Engineer: The target is a YgjP-like metallopeptidase domain-containing protein from Campylobacter.

Target sequence: MARKTPSLRQKSVNLDFYGLSVLVNFKTNVKAMRLRVGKDAKITLSMPFYSTQKMALSFLETHRIWLENAYKKALLNLPKDDEMKFLGQIYKIKFDESVNVPFFEDKFIITPDLKALERFKKARAKELFLELVSYYQPHINKPISRIVIRDSKTRWGSCNHKKGYINLSLRLIEKPLTAVRYVVLHELTHLLYPHHQSSFYKFIEAIMPDYKEQEQILKS

Starting minibinder: MKTTRTFKVFYEFVEKNGEPILTLRPDEEQDADLTEKQLAKLQEMMLENFTLENGEFLLTVTF

Backbone model:
Amino acid sequence: MARKTPSLRQKSVNLDFYGLSVLVNFKTNVKAMRLRVGKDAKITLSMPFYSTQKMALSFLETHRIWLENAYKKALLNLPKDDEMKFLGQIYKIKFDESVNVPFFEDKFIITPDLKALERFKKARAKELFLELVSYYQPHINKPISRIVIRDSKTRWGSCNHKKGYINLSLRLIEKPLTAVRYVVLHELTHLLYPHHQSSFYKFIEAIMPDYKEQEQILKS
Amino acid sequence: MKTTRTFKVFYEFVEKNGEPILTLRPDEEQDADLTEKQLAKLQEMMLENFTLENGEFLLTVTF
């Protein structure tokens, strides 16, 4: 007996749960209760369409500790709008309209505006990543046809070994230099070993014995 | 007319693209023929009777 598929519908309500704002979505053809904390620290709860707010609150109450811990972690990882991360350090942003090119001073970065700061960050990332590629390239000795720096949120880098394309995330500029070095070496090594088997890691370890420590830094 | 059925229910903690997700869901094959009222009852029972470990548990519901 074929079941008539209802149109996809959603009703949403915002709940205040012990000071936390939770967007509750009641969706057709959803049978799961799913609680999610985004990287942006936004909390969503998806529920079957015919669920009640009482059921939503019951789910949140049952999982309160999990939710509070996930939210706290997300808040700690949010970028702060008066701070910039650069090579594993945190700098406070100071604005000075008389400055043409941003520069570091002590624990501050001095910039005329945010647009100039973004250009500065991209330029420094490009210089550093190309320098690191040049540094490690002799160990690889394979042609590199293209190096691209992108604002990727999902990957630190990638390699197309057949075309010689290396992609690196702009977000790497926020990580300690040692972690940045590891990602560059990792992607270049794929030109020789387009896999993650033992020979890949043996090659990396011969050049960077502490690579496992760098992997841990990148997972946080 | 009361019926009693036993469902498999899954409790899962996962991270997807660095975002933690907590899911409580019934086995989709077992609940395909439930009415909206029956789904609400199953959902209520899942909230009252689940386990905290990743895995599956059995839940018996009288409709």

Analyst: Each mutation's effect is inferred from modelling, so structures and outcomes alike are computed, not measured.

Engineer: What does F50I do, in a binder loop?

Analyst: The modelled interface improves. Phe50 rests against target Thr62 and His63, whereas Ile50 meets Phe59 and Thr62. The smaller, branched side chain may fit this helix face better. This variant becomes the reference.

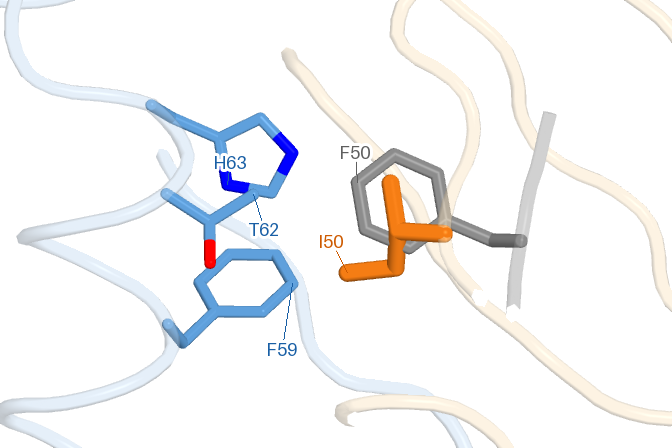
F50I beside target Phe59, Thr62 and His63, with the old side chain gray, the new one orange and target residues blue. Only one of the repeated predictions is pictured each time, with dashes for its possible hydrogen bonds; the text counts only contacts that most of the models share.

Engineer: With Ile50 kept, what about L22A in the binder's second strand?

Analyst: Computed binding goes down sharply. Leu22 nestles among target Leu35, Phe59, His63 and Trp66. Alanine keeps the backbone hydrogen bond to Leu35 but packs only against Trp66, and the binder shifts. A methyl group probably underfills this largely hydrophobic site.

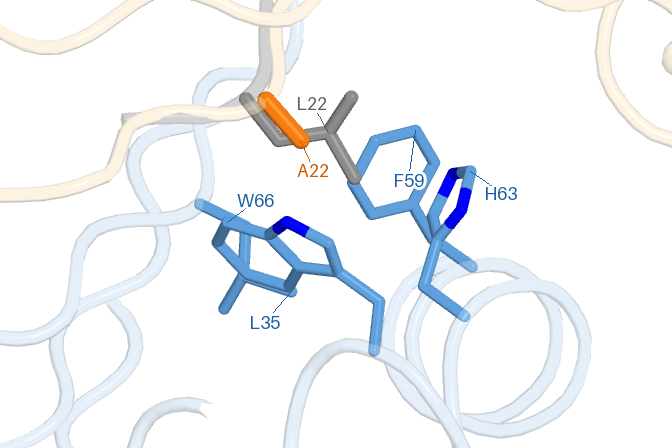
L22A with target Leu35, Phe59, His63 and Trp66.

Engineer: And L39D in the second helix, with L52H in a loop?

Analyst: The pair underperforms in silico. Asp39 trades leucine's packing against target Lys31 for a salt bridge and still touches Tyr50. His52 loses leucine's faint contact with target Thr62 and His63. Either mutation could be responsible.

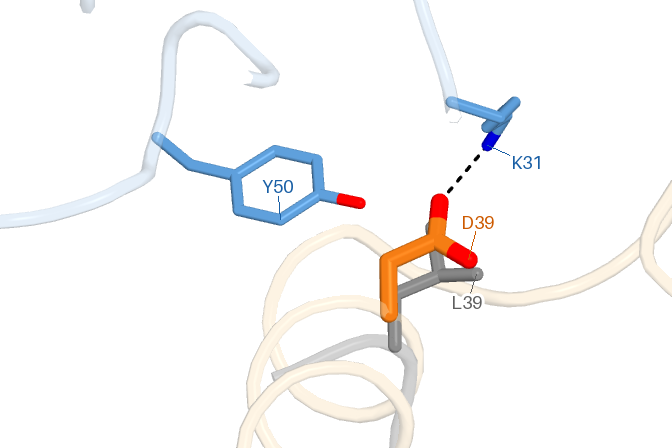
L39D with target Lys31 and Tyr50.

Engineer: How does Y11R in the first strand fare alongside L52Y?

Analyst: That variant is predicted to bind far more weakly. Arg11 still hydrogen-bonds to target His63 but lacks tyrosine's packing against it, while Tyr52 finds no stable partner. Binder Ile50 also loses target Thr62. The missing ring at position 11 may matter, but its effect isn't isolated.

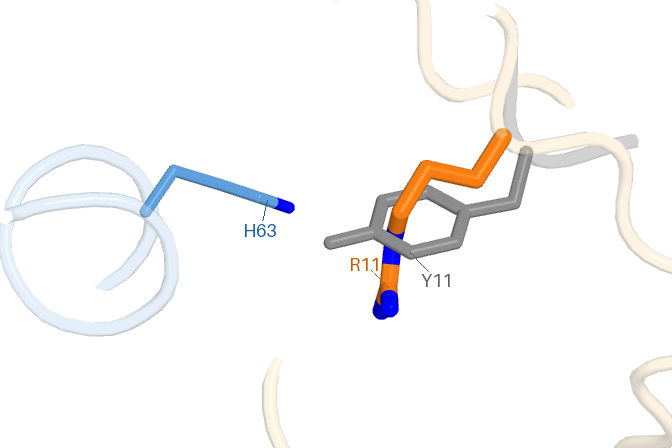
Y11R with target His63.

Engineer: What about T23L in the second strand, plus D31Y in the first helix?

Analyst: Together they are expected to hurt badly. In the reference, Thr23 only grazes target Ala32, Met33 and Arg34, while binder Asp31 forms a salt bridge with target Lys31. Tyrosine removes that negative charge, but the variant cannot be placed reliably, so its contacts are unknown.

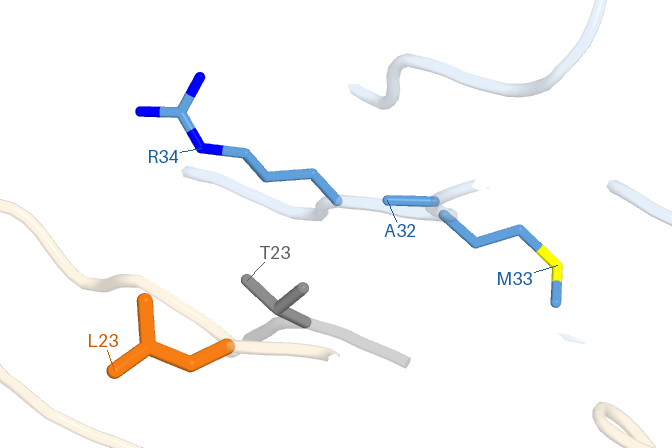
T23L laid onto the reference pose, with target Ala32, Met33 and Arg34.

Engineer: Suppose position 22 becomes aromatic, with L22F?

Analyst: The modelled interface deteriorates. Phe22 retains the backbone bond and touches target Leu35, His63 and Trp66, but loses Phe59. A rigid, flat ring may suit this space less well than a branched chain.

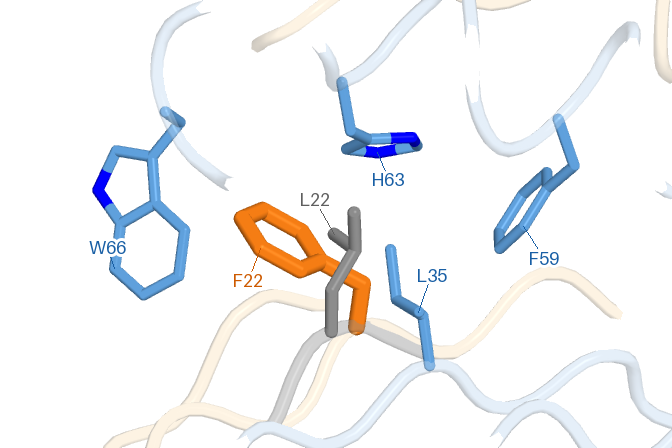
L22F with target Leu35, Phe59, His63 and Trp66.

Engineer: What does E44F do in the second helix?

Analyst: Computed binding is about level, so Glu44 stays. Both side chains merely brush target Met55, which suggests a position too peripheral for added hydrophobic surface to count.

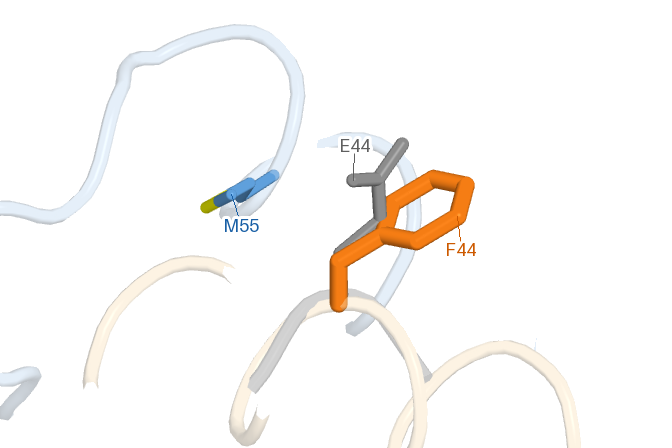
E44F with target Met55.

Engineer: And the loop mutation N17Y with P20E in the second strand?

Analyst: They perform much like the reference in silico and aren't kept. Glu20 preserves proline's backbone bond to target Val37 and its contacts with Trp66 and Ala70, adding a salt bridge to Lys73. Tyr17 loses asparagine's backbone bond to target Lys39, and binder Glu19 also lets go of that lysine. Gains and losses may cancel.

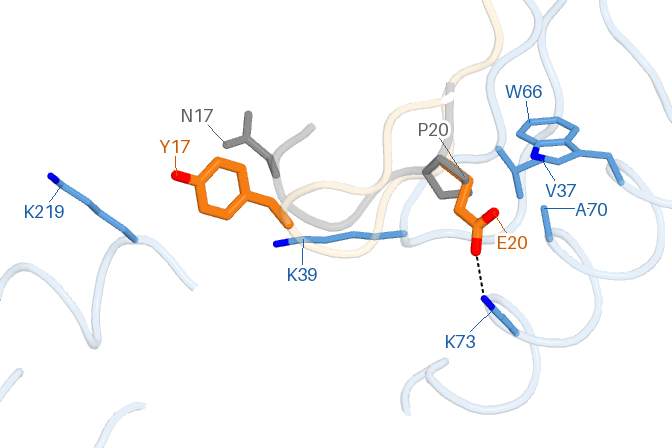
P20E and N17Y with target Val37, Lys39, Trp66, Ala70 and Lys73.

Engineer: How about F13D in the first strand, combined with P20V?

Analyst: Binding is predicted to weaken. Asp13 touches target Trp66 as phenylalanine does, and adds a hydrogen bond to it. Val20 keeps the backbone bond to target Val37 but loses Ala70, and binder Glu19 loses target Lys39. Charge beside a hydrophobic surface could be costly, though the mutations can't be separated.

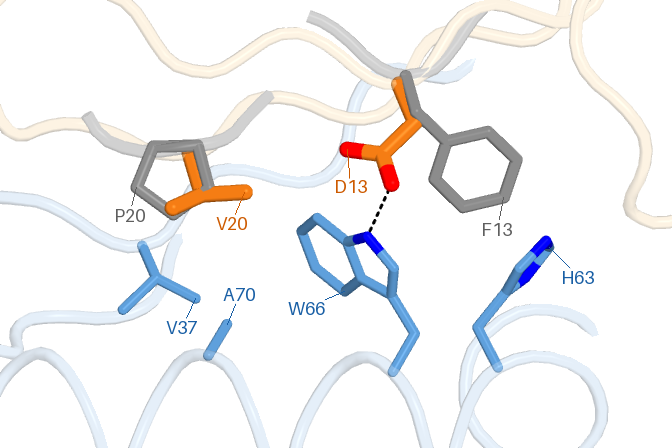
P20V and F13D with target Val37, His63, Trp66 and Ala70.

Engineer: What happens with D31P alone?

Analyst: The modelled interface deteriorates severely, leaving no trustworthy placement. Proline cannot reproduce aspartate's salt bridge to target Lys31, and its constrained backbone may also disturb the binder's first helix.

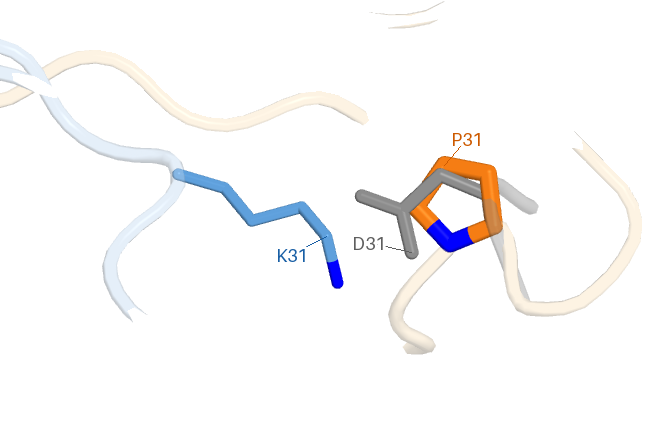
D31P laid onto the reference pose, with target Lys31.

Engineer: And Q43L, in the second helix?

Analyst: Predicted binding hardly changes, and Gln43 stays. Leucine still meets target Met33 and Pro48, but gives up Tyr50 and the hydrogen bond to Ser51. That bond therefore seems dispensable.

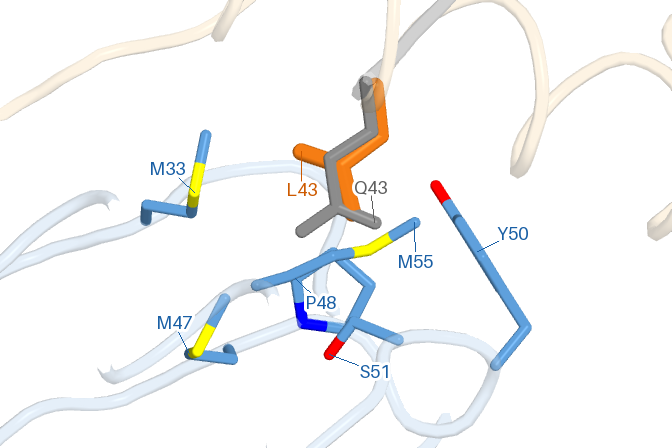
Q43L with target Met33, Pro48, Tyr50 and Ser51.

Engineer: What does L22S do?

Analyst: It is expected to hurt greatly, and the binder's position becomes uncertain. Serine is probably too small and polar to replace leucine against target Leu35, Phe59, His63 and Trp66.

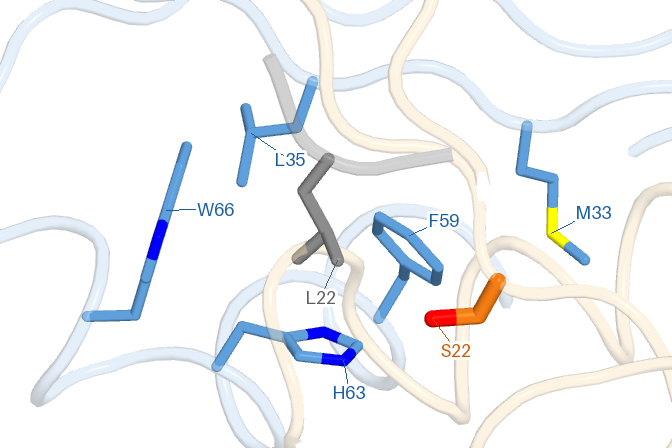
L22S overlaid on the reference pose, with target Leu35, Phe59, His63 and Trp66.

Engineer: How does T23W fare by itself?

Analyst: It underperforms heavily in silico, with no dependable pose. Threonine's light contacts with target Ala32, Met33 and Arg34 don't explain so large an effect. Tryptophan might crowd the paired strands, or threonine might support the binder's own strand.

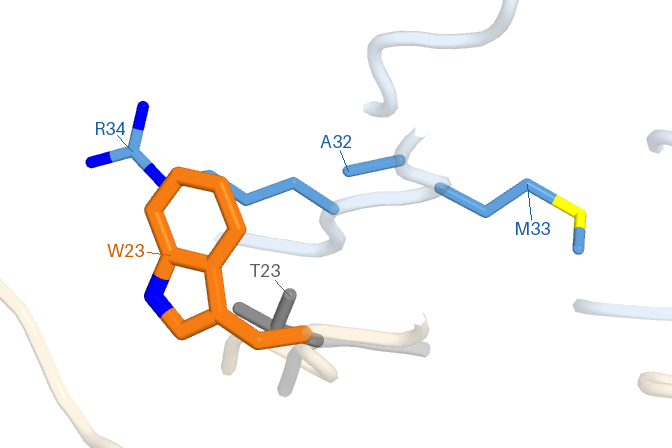
T23W overlaid on the reference pose, with target Ala32, Met33 and Arg34.

Engineer: And D31T?

Analyst: Computed binding goes up. Binder Thr31 still lies against target Lys31, but replaces the salt bridge with hydrogen bonds, including one through the backbone. Binder Glu28 now pairs with that lysine's charge, so the two may hold it better than aspartate does. The reference now carries F50I and D31T.

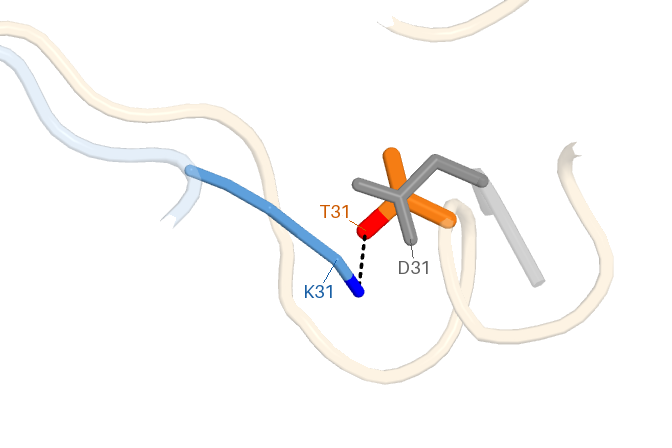
D31T with target Lys31.

Engineer: What does L22A do on this reference?

Analyst: It is again predicted to bind far more weakly, this time without a reliable placement. Thr31 apparently cannot compensate for removing the leucine that lies against target Phe59, His63 and Trp66.

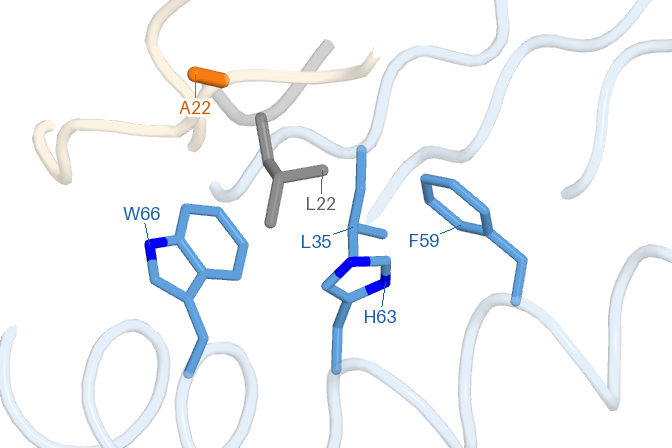
L22A laid onto the reference pose, with target Leu35, Phe59, His63 and Trp66.

Engineer: How about L22H with the reversal T31D?

Analyst: Computed binding drops steeply. His22 hydrogen-bonds to target His63 but loses Phe59. Binder Asp31 regains its salt bridge to target Lys31, while Glu28 loses its own. Undoing a favorable mutation and putting a polar ring in a hydrophobic site probably both contribute.

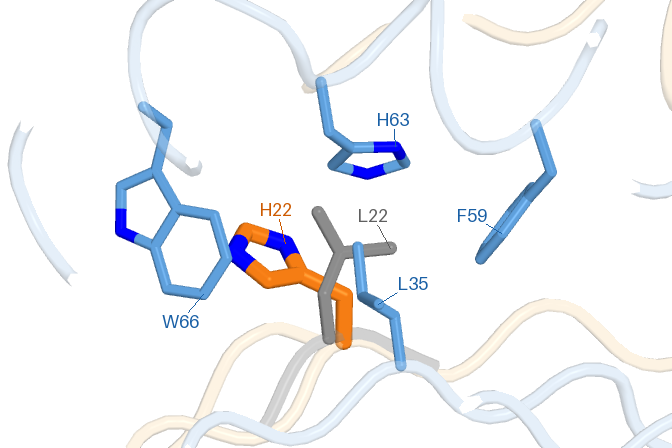
L22H with target Leu35, Phe59, His63 and Trp66.

Engineer: And F13Q together with L22V?

Analyst: This variant outperforms the reference in silico and replaces it. Val22 keeps leucine's backbone bond to target Leu35 and its packing against Phe59, His63 and Trp66. Gln13, like phenylalanine, touches Trp66. Elsewhere, binder Glu15 gains a salt bridge to target Lys73, and binder Gln43 reaches target Met55. These additions may explain the gain, but neither mutation can be credited alone.

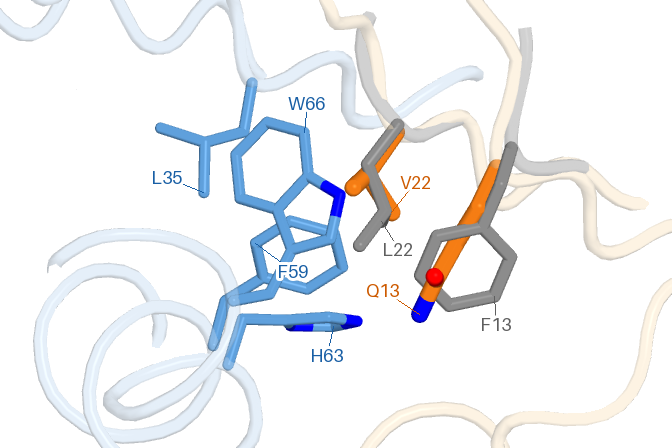
L22V and F13Q with target Leu35, Phe59, His63 and Trp66.

Engineer: Which design comes out best overall?

Analyst: The one carrying F13Q, L22V, D31T and F50I, which is predicted to bind far more tightly than the start, with a confidently modelled interface.

Its sequence: MKTTRTFKVFYEQVEKNGEPIVTLRPDEEQTADLTEKQLAKLQEMMLENITLENGEFLLTVTF

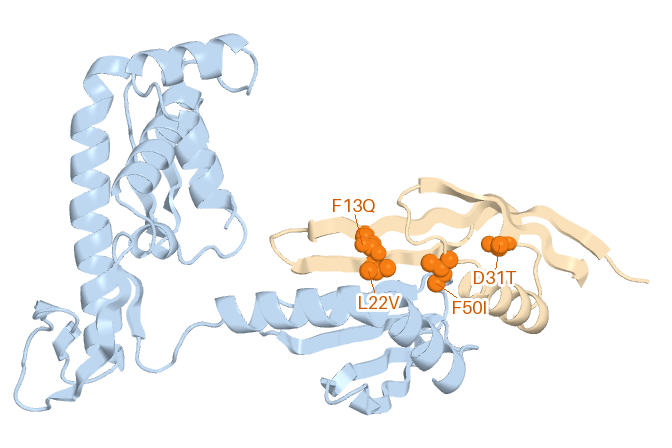
The whole final complex, with the target pale blue, the binder pale orange and side chains that differ from the start as orange spheres.

Engineer: So what does this target want from a binder?

Analyst: The predictions favor a strand whose positions 20, 22 and 24 pair through the backbone with target Val37, Leu35 and Met33. Position 22 does best with a branched aliphatic side chain, leucine or valine, reaching target Phe59, His63 and Trp66. Binder Leu24, Leu47 and Ile50 extend the hydrophobic cover over Phe59, while Tyr11 meets His63.

Around that core, they favor polar partners for the target's basic residues: binder Thr31 and Glu28 for Lys31, Glu19 for Arg36, and Glu15 for Lys73.

They disfavor tiny, polar or aromatic side chains at binder position 22, tryptophan at 23 and proline at 31. Charges at 11, 13 and 39 are suspect, though seen only in paired mutations. Extra hydrophobicity at 43 or 44 brings no predicted gain.